# Nanobody design review: a Planctomycetota glutaredoxin family protein

The target is a glutaredoxin family protein from a Planctomycetota bacterium.

Target sequence: MSIDDAFGQLTPKLQSVSLQVYVSTFCFDCTRLKRLLDAHGIAYETVNISSVAGAAERLERETGKRGVPYVLVNGQHWVRGYHLEQPGRLNPELFVIELASALK

Starting nanobody, numbered sequentially along the chain: EVQLVESGGGLVQPGGSLTLSCAASGFTFSLYVMAWYRQAPGKKRELVAGIDRDGETMYADSVKGRFTISRDNAKNSVYLQMNSLRAEDTAVYYCAADSSYVLDDTDAIDYWGQGTLVTVSS

Modelled complex:
Amino acid sequence: MSIDDAFGQLTPKLQSVSLQVYVSTFCFDCTRLKRLLDAHGIAYETVNISSVAGAAERLERETGKRGVPYVLVNGQHWVRGYHLEQPGRLNPELFVIELASALK
Amino acid sequence: EVQLVESGGGLVQPGGSLTLSCAASGFTFSLYVMAWYRQAPGKKRELVAGIDRDGETMYADSVKGRFTISRDNAKNSVYLQMNSLRAEDTAVYYCAADSSYVLDDTDAIDYWGQGTLVTVSS
Repeated sequence: MSIDDAFGQLTPKLQSVSLQVYVSTFCFDCTRLKRLLDAHGIAYETVNISSVAGAAERLERETGKRGVPYVLVNGQHWVRGYHLEQPGRLNPELFVIELASALK
Repeated sequence: EVQLVESGGGLVQPGGSLTLSCAASGFTFSLYVMAWYRQAPGKKRELVAGIDRDGETMYADSVKGRFTISRDNAKNSVYLQMNSLRAEDTAVYYCAADSSYVLDDTDAIDYWGQGTLVTVSS
């Protein structure tokens, strides 16, 4: 299954879903994730942990670290937005799998 | 011992150009994000430009289109080409190295150079 097909299967489920991407201002991994989402027309809001009060604290409390980017689905479920050992530090297929799992 | 040594600073007229260089040693250069920061008198140190290990770049809004960061892993060096310089670009410029891929917090930066002064004045 291609990445385009995987995102295409996911898109109908995302129509009623809130996606908040937790980022920082000067973050290379954040730029990569946003490009991936934009390339597939996925709507999201950004939450900059350096400027939004309480965001860094929530991220650390709920994920165990202040690592960015993370995607918060419907205000409840966290999906990591980077993969340290993958080429380019982001595997699009793995991201889609994990995002789809958070929608169940 | 890690060393980051900046060079290329000096006095230049508005509209002029300078190239800053930073020679690195004491760590595996190709695995680090490299960056340039600057600090004007009475102001906080701020990011100017960053470049990751794969050559992806980012810039502060104030310098986009005027400054270009580049790296040469064979020479363990990072460069900042500064064009169309303005008085507000006057600052001490610092080379930085970081392993976190996030450049927002200067307290989290792994290594700093000593700085090189750039003065833009008539």

All structures and binding effects here are computed rather than measured, and reflect how a structure prediction model rates each interface.

## Y59R and D104P

Combining Y59R in CDR2 with D104P in CDR3 gives a candidate that scores far below its parent, the starting design. In the parent, binder D104 sits against target S24, T25 and F26, hydrogen bonding to S24, S50 and the backbone of T25 and F26. Binder Y59 only grazes target F26.

The candidate cannot be placed reliably on the target. Proline lacks the carboxylate for those bonds and restricts the backbone, making it the likelier cause, although Y59R may contribute.

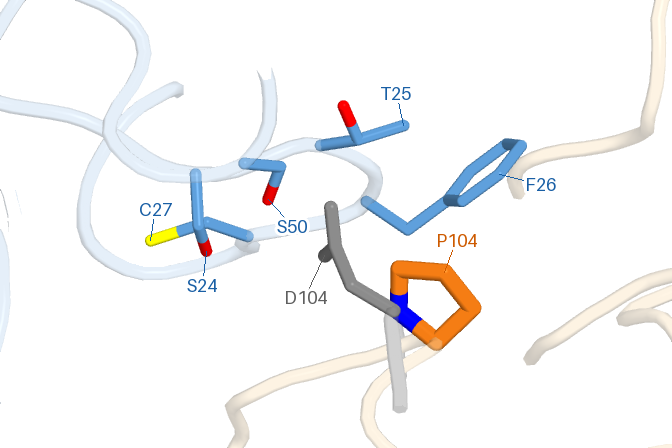
Binder mutation D104P, with the old side chain in gray, the new one in orange and target S24, T25, F26, C27 and S50 in blue. The close-ups each come from a single predicted structure, whose polar contacts are dashed; the text counts only contacts that most of the models share.

## Y101W

With Y101W in CDR3, the candidate scores about level with the parent. Either residue forms a backbone-to-backbone hydrogen bond with target F28 and rests against target R89, while tryptophan trades packing with F28 for packing with target D29. The position seems to tolerate either aromatic ring, perhaps because the main-chain bond survives. The parent keeps Y101.

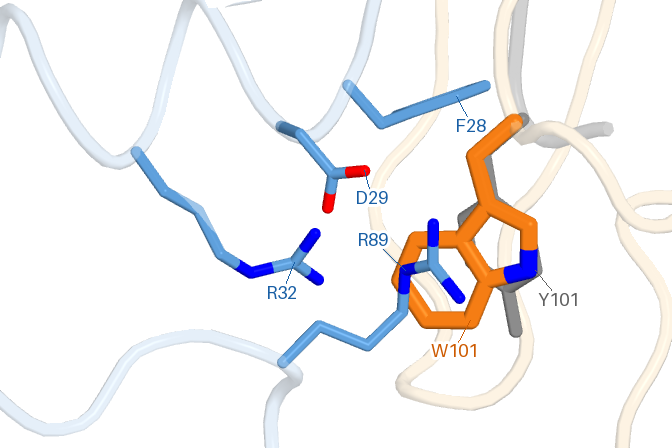
Binder mutation Y101W beside target F28, D29, R32 and R89.

## I51L, D52V and L103W

Together, I51L and D52V in CDR2 and L103W in CDR3 are predicted to destabilize the complex severely. In the parent, binder D52 and L103 both lie against target F28, which binder I51 scarcely reaches. D52 also forms a salt bridge with target R32, and the L103 backbone hydrogen bonds to that of target F26.

No dependable pose emerges. Valine cannot keep the salt bridge and tryptophan may crowd the space beside F28, but these effects cannot be separated.

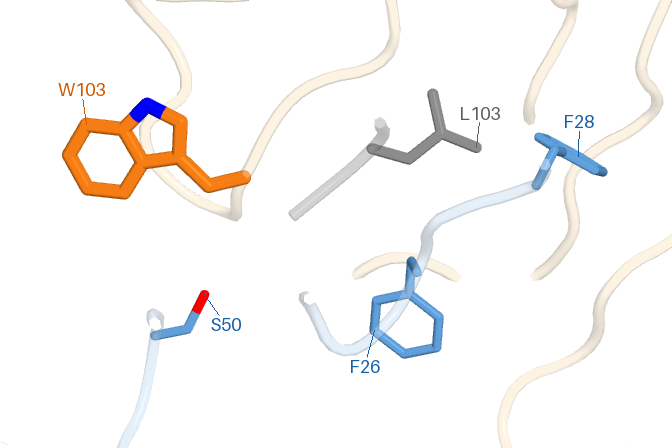
Binder mutation L103W, with the candidate laid onto the parent's pose, near target F26, F28 and S50.

## L103V

L103V alone, in CDR3, makes a poorer predicted binder. The backbone hydrogen bond to target F26 persists, but the side chain now packs against F26 instead of target F28. Next door, binder V102 shifts from target C27 to V68. Valine is shorter than leucine and branches closer to the backbone, so the likely cost is lost reach toward the F28 ring.

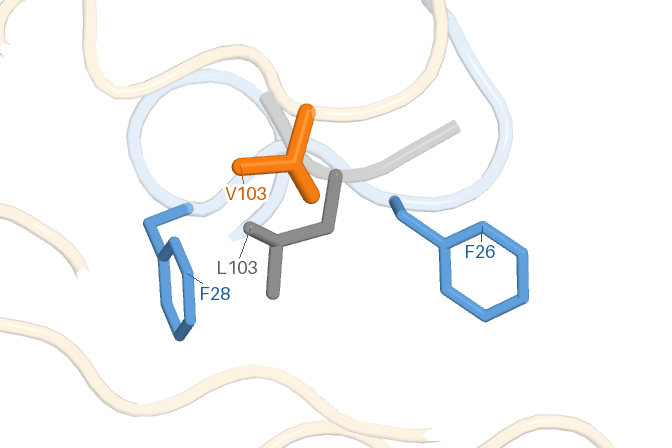
Binder mutation L103V with target F26 and F28.

## M58D and D104H

The candidate carrying M58D in CDR2 and D104H in CDR3 scores below the parent. Binder M58 spans target F26, C27 and F28, whereas aspartate reaches only F26, packing against it and hydrogen bonding to its backbone. At binder position 104, histidine replaces the aspartate's network with a hydrogen bond to target T25.

Elsewhere, binder V33 loses its packing with target F28, binder Y101 loses its backbone bond to F28, and binder V102 leaves target C27. The new polar contacts apparently cannot offset this wider loosening.

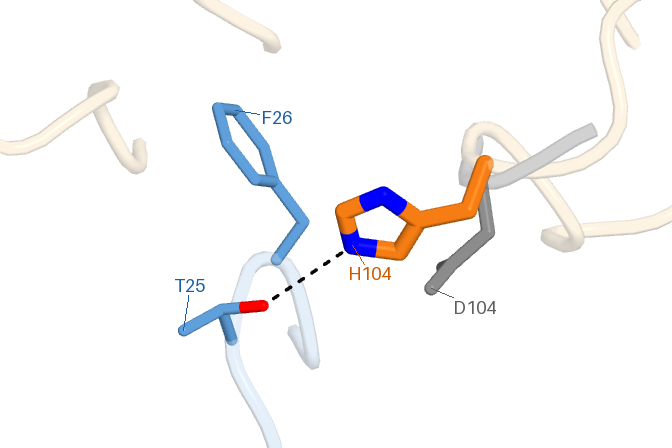
Binder mutation D104H near target T25 and F26, with the parent laid onto the new pose.

## G50L, T57P and D104E

G50L and T57P in CDR2, with D104E in CDR3, yield a far poorer predicted binder. Binder G50 and T57 only skim target F28 in the parent, and the candidate's placement is too uncertain to assign contacts.

Glutamate keeps the charge of D104, but its extra length may misalign the bonds to target S24, S50 and the T25–F26 backbone. Equally, bulk in place of glycine or a rigid proline could distort CDR2.

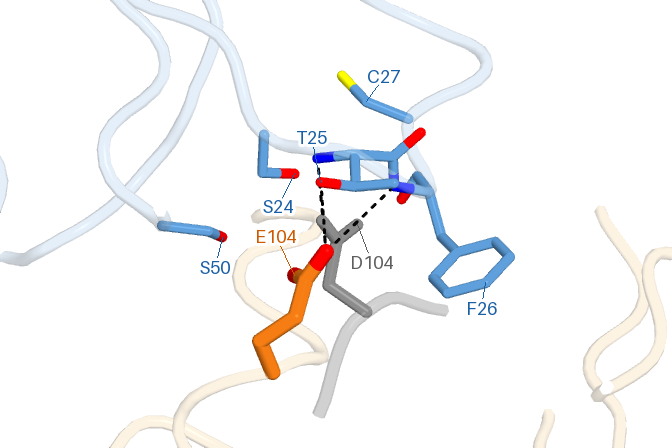
Binder mutation D104E among target S24, T25, F26, C27 and S50.

## Y59F and L103I

Pairing Y59F in CDR2 with L103I in CDR3 is predicted to destabilize the complex. Binder position 59 remains marginal to target F26 with either ring. Binder I103 retains the backbone bond to F26 but loses leucine's contact with target F28. This echoes L103V and suggests that beta-branched side chains fit poorly here, though Y59F is not separately tested.

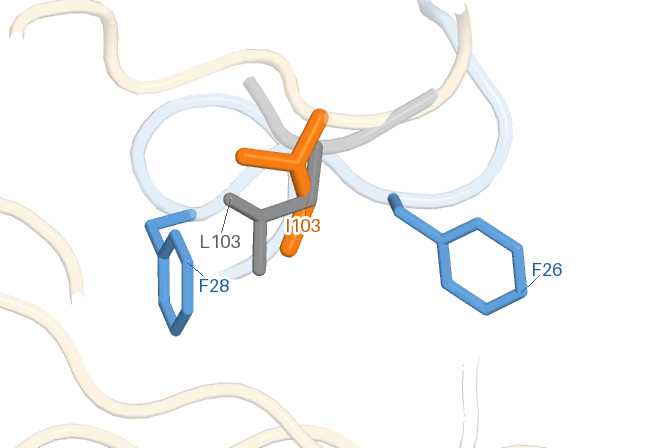
Binder mutation L103I next to target F26 and F28.

## D52M and D104V

With D52M in CDR2 and D104V in CDR3, the candidate scores far below the parent. It has no trustworthy pose, so the explanation rests on what is removed. Methionine cannot form the salt bridge to target R32, and valine offers no side-chain hydrogen bonds to target S24, S50 or the nearby backbone. Either loss could matter.

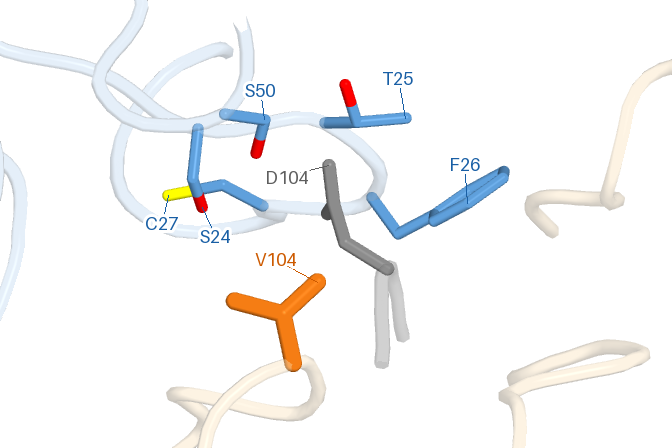
Binder mutation D104V with target S24, T25, F26, C27 and S50.

## G50I and L103D

G50I in CDR2 and L103D in CDR3 are predicted to destabilize the complex greatly, and the binding geometry becomes uncertain. In the parent's arrangement, aspartate would put a charge where binder L103 meets the nonpolar ring of target F28. Isoleucine would add bulk where binder G50 just brushes that residue. Both are plausible penalties, and the starting design remains the parent.

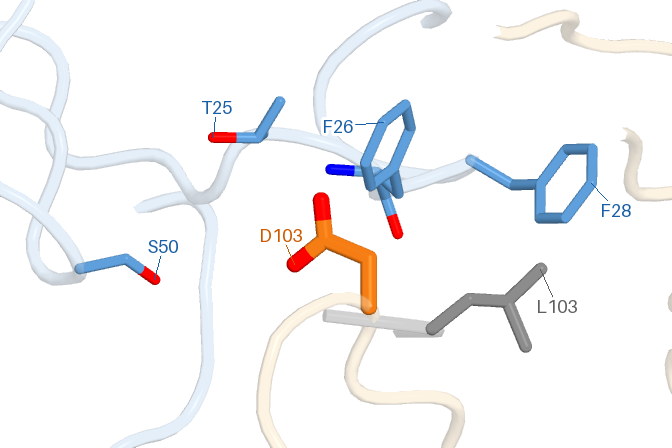
Binder mutation L103D, with the candidate laid onto the parent's pose, beside target T25, F26, F28 and S50.

## V102D

V102D in CDR3 is predicted to stabilize the complex. Valine leans on target C27, while aspartate hydrogen bonds to target S24 and packs against target V68. Binder D104 gives up its own bond to S24, so the serine effectively changes partners.

A hydroxyl is a good donor for a carboxylate, and position 102 may offer it better geometry. V102D is carried forward into the new parent.

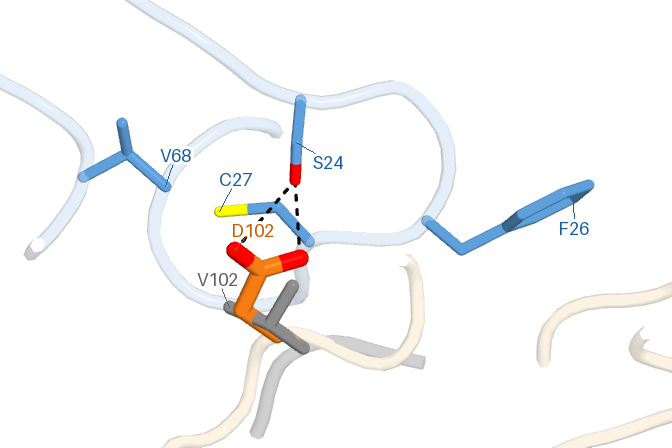
Binder mutation V102D near target S24, F26, C27 and V68.

## D52L, D98S and S99T

Adding D52L in CDR2 with D98S and S99T in CDR3 gives a candidate that scores above the parent. Binder L52 keeps the contact with target F28 and loses the salt bridge to target R32, which binder E56 takes over. Binder framework residue A60 gains contact with target F26. Meanwhile, binder V33 draws away from F28, and binder D104 loses its bond to the F26 backbone.

Leucine plausibly suits the aromatic ring better than aspartate, provided R32 finds another partner. Binder positions 98 and 99 have no persistent target contact before or after, but could shape CDR3, so the credit belongs to the set. All three mutations enter the parent.

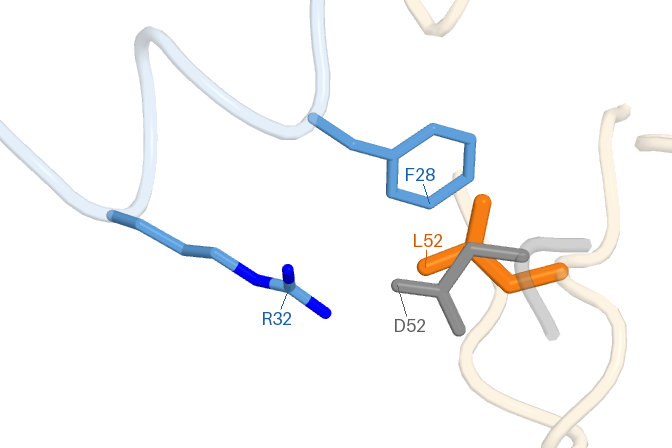
Binder mutation D52L beside target F28 and R32.

## D104M

On its own, D104M in CDR3 produces a poorer predicted binder. Methionine still touches target T25 and F26, but loses the packing with target S24 and the hydrogen bonds to T25 and S50. Binder A60 also parts from F26, and binder L103 from target F28. This isolated change suggests that nonpolar packing cannot replace the aspartate's bonds, which may also hold neighboring contacts in place.

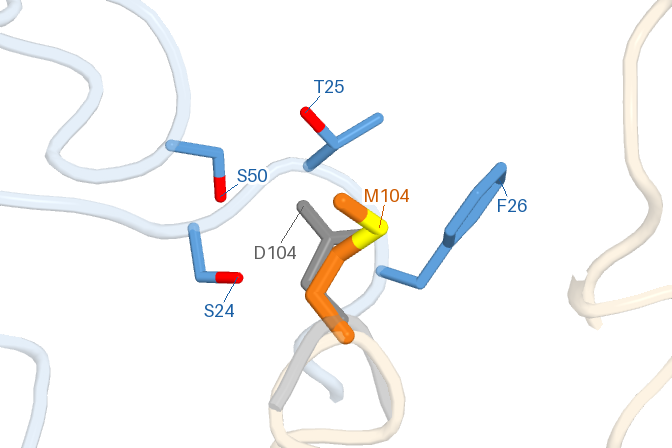
Binder mutation D104M with target S24, T25, F26 and S50.

## L52T and D104R

L52T in CDR2 plus D104R in CDR3 scores far below the parent, with no credible placement on the target. Threonine offers less nonpolar surface to target F28. Arginine puts a long, positive hydrogen-bond donor where a short acceptor engages target T25 and S50. That mismatch fits the earlier results at position 104, though both mutations may contribute.

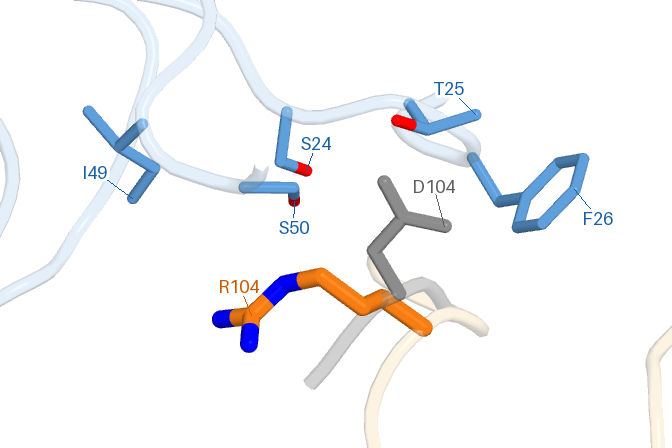
Binder mutation D104R among target S24, T25, F26, I49 and S50.

## M58I, L103I and D104K

The combination of M58I in CDR2 with L103I and D104K in CDR3 is a much poorer predicted binder. Its contacts cannot be assigned with confidence. In the parent, binder M58 covers target F26 through F28, binder L103 meets F28, and binder D104 bonds to target T25 and S50. The isoleucines may fit the aromatic surface less well, while the lysine side chain cannot accept those bonds.

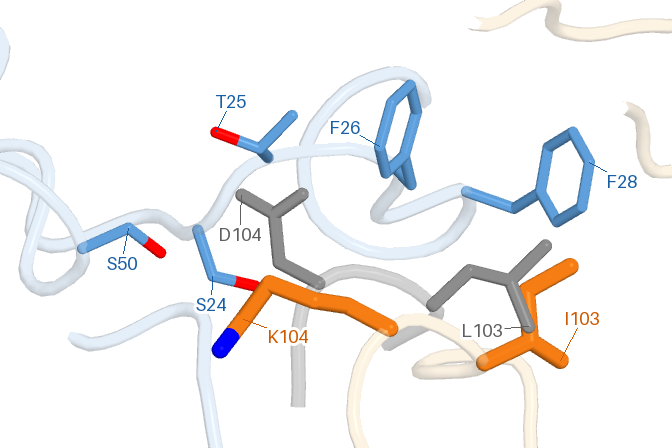
Binder mutations D104K and L103I near target S24, T25, F26, F28 and S50.

## R53S and D110L

R53S in CDR2 and D110L in CDR3 make a better predicted binder. Neither position holds a consistent target contact before or after, so the contacts do not explain the gain. An indirect effect on loop conformation or charge distribution is possible. Both mutations are carried forward.

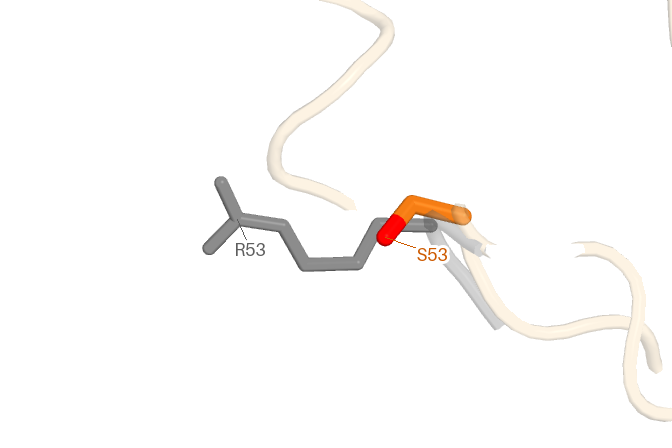
Binder mutation R53S, with no target residue close enough to be drawn.

## V33M, M58W and Y59M

V33M in CDR1, together with M58W and Y59M in CDR2, is predicted to destabilize the complex sharply. In the parent, binder V33 lies at the fringe of target F28 and binder Y59 at that of F26, while binder M58 stretches across F26, C27 and F28.

The candidate has no reliable bound arrangement. A bulky, rigid indole may not fit where flexible methionine does, but the other mutations could share the blame.

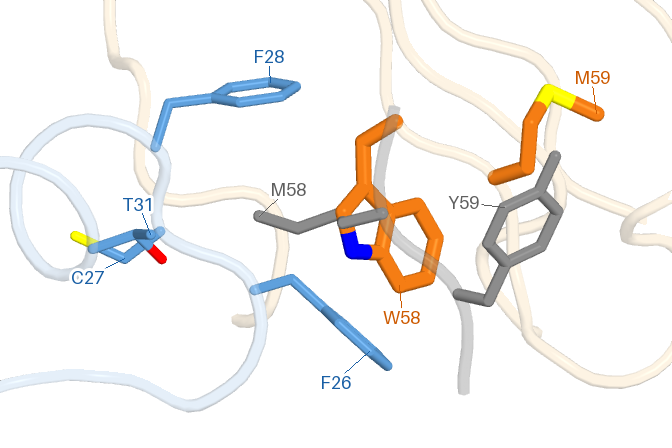
Binder mutations M58W and Y59M with target F26, C27, F28 and T31.

## L52Y and M58I

With L52Y and M58I, both in CDR2, the candidate scores far below the parent. Both original side chains press against target F28, and changing them leaves no convincing pose. Tyrosine may be too large beside that ring, and isoleucine may lack the reach to span target F26 through F28. The parent is retained.

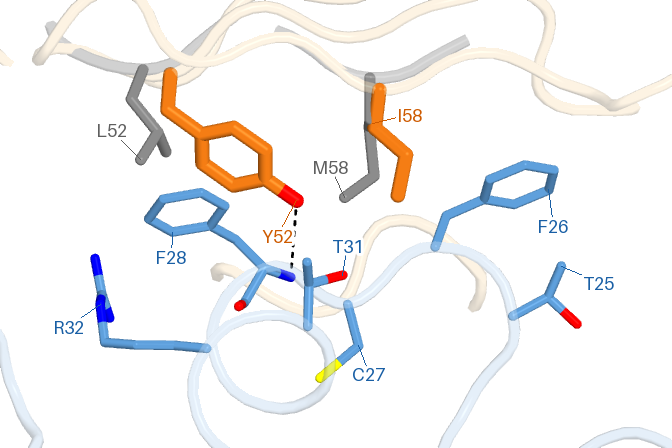
Binder mutations M58I and L52Y near target T25, F26, C27, F28, T31 and R32.

## The design with D52L, R53S, D98S, S99T, V102D and D110L

The best design overall carries these six mutations and scores far above the starting nanobody. Its interface is predicted with moderate confidence.

Final sequence: EVQLVESGGGLVQPGGSLTLSCAASGFTFSLYVMAWYRQAPGKKRELVAGILSDGETMYADSVKGRFTISRDNAKNSVYLQMNSLRAEDTAVYYCAASTSYDLDDTDAILYWGQGTLVTVSS

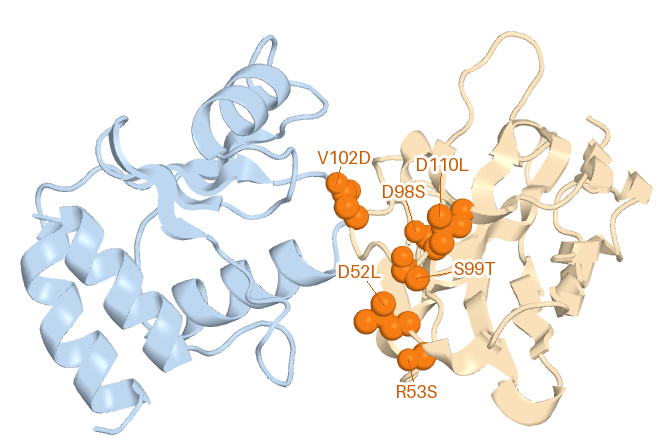
The whole final complex, with the target in pale blue, the binder in pale orange and side chains that differ from the start as orange spheres.

## What this target wants from a binder

The predictions favor nonpolar cover for target F26 and F28. Binder L47 and A60 meet F26, binder L52 and L103 meet F28, and binder M58 spans both. Leucine is preferred at 103, and flexible methionine looks safest at 58, although that position is never changed alone. Binder Y101 and L103 also bond through their backbones to target F28 and F26, respectively, with tyrosine or tryptophan acceptable at 101.

Around this patch, the predictions favor acidic side chains: binder D102 for target S24, binder D104 for target T25 and its backbone, and binder E56 for target R32 and R35 on the helix. With E56 serving R32, binder position 52 need not be acidic.

The main change to avoid is replacing D104, since every candidate that does so scores below its parent, though only D104M isolates the effect. Beta-branched residues at 103 also look unfavorable. On weaker evidence from combined mutations, the predictions disfavor bulk at binder position 50, aromatic rings at 52 or 58, and tryptophan or aspartate at 103.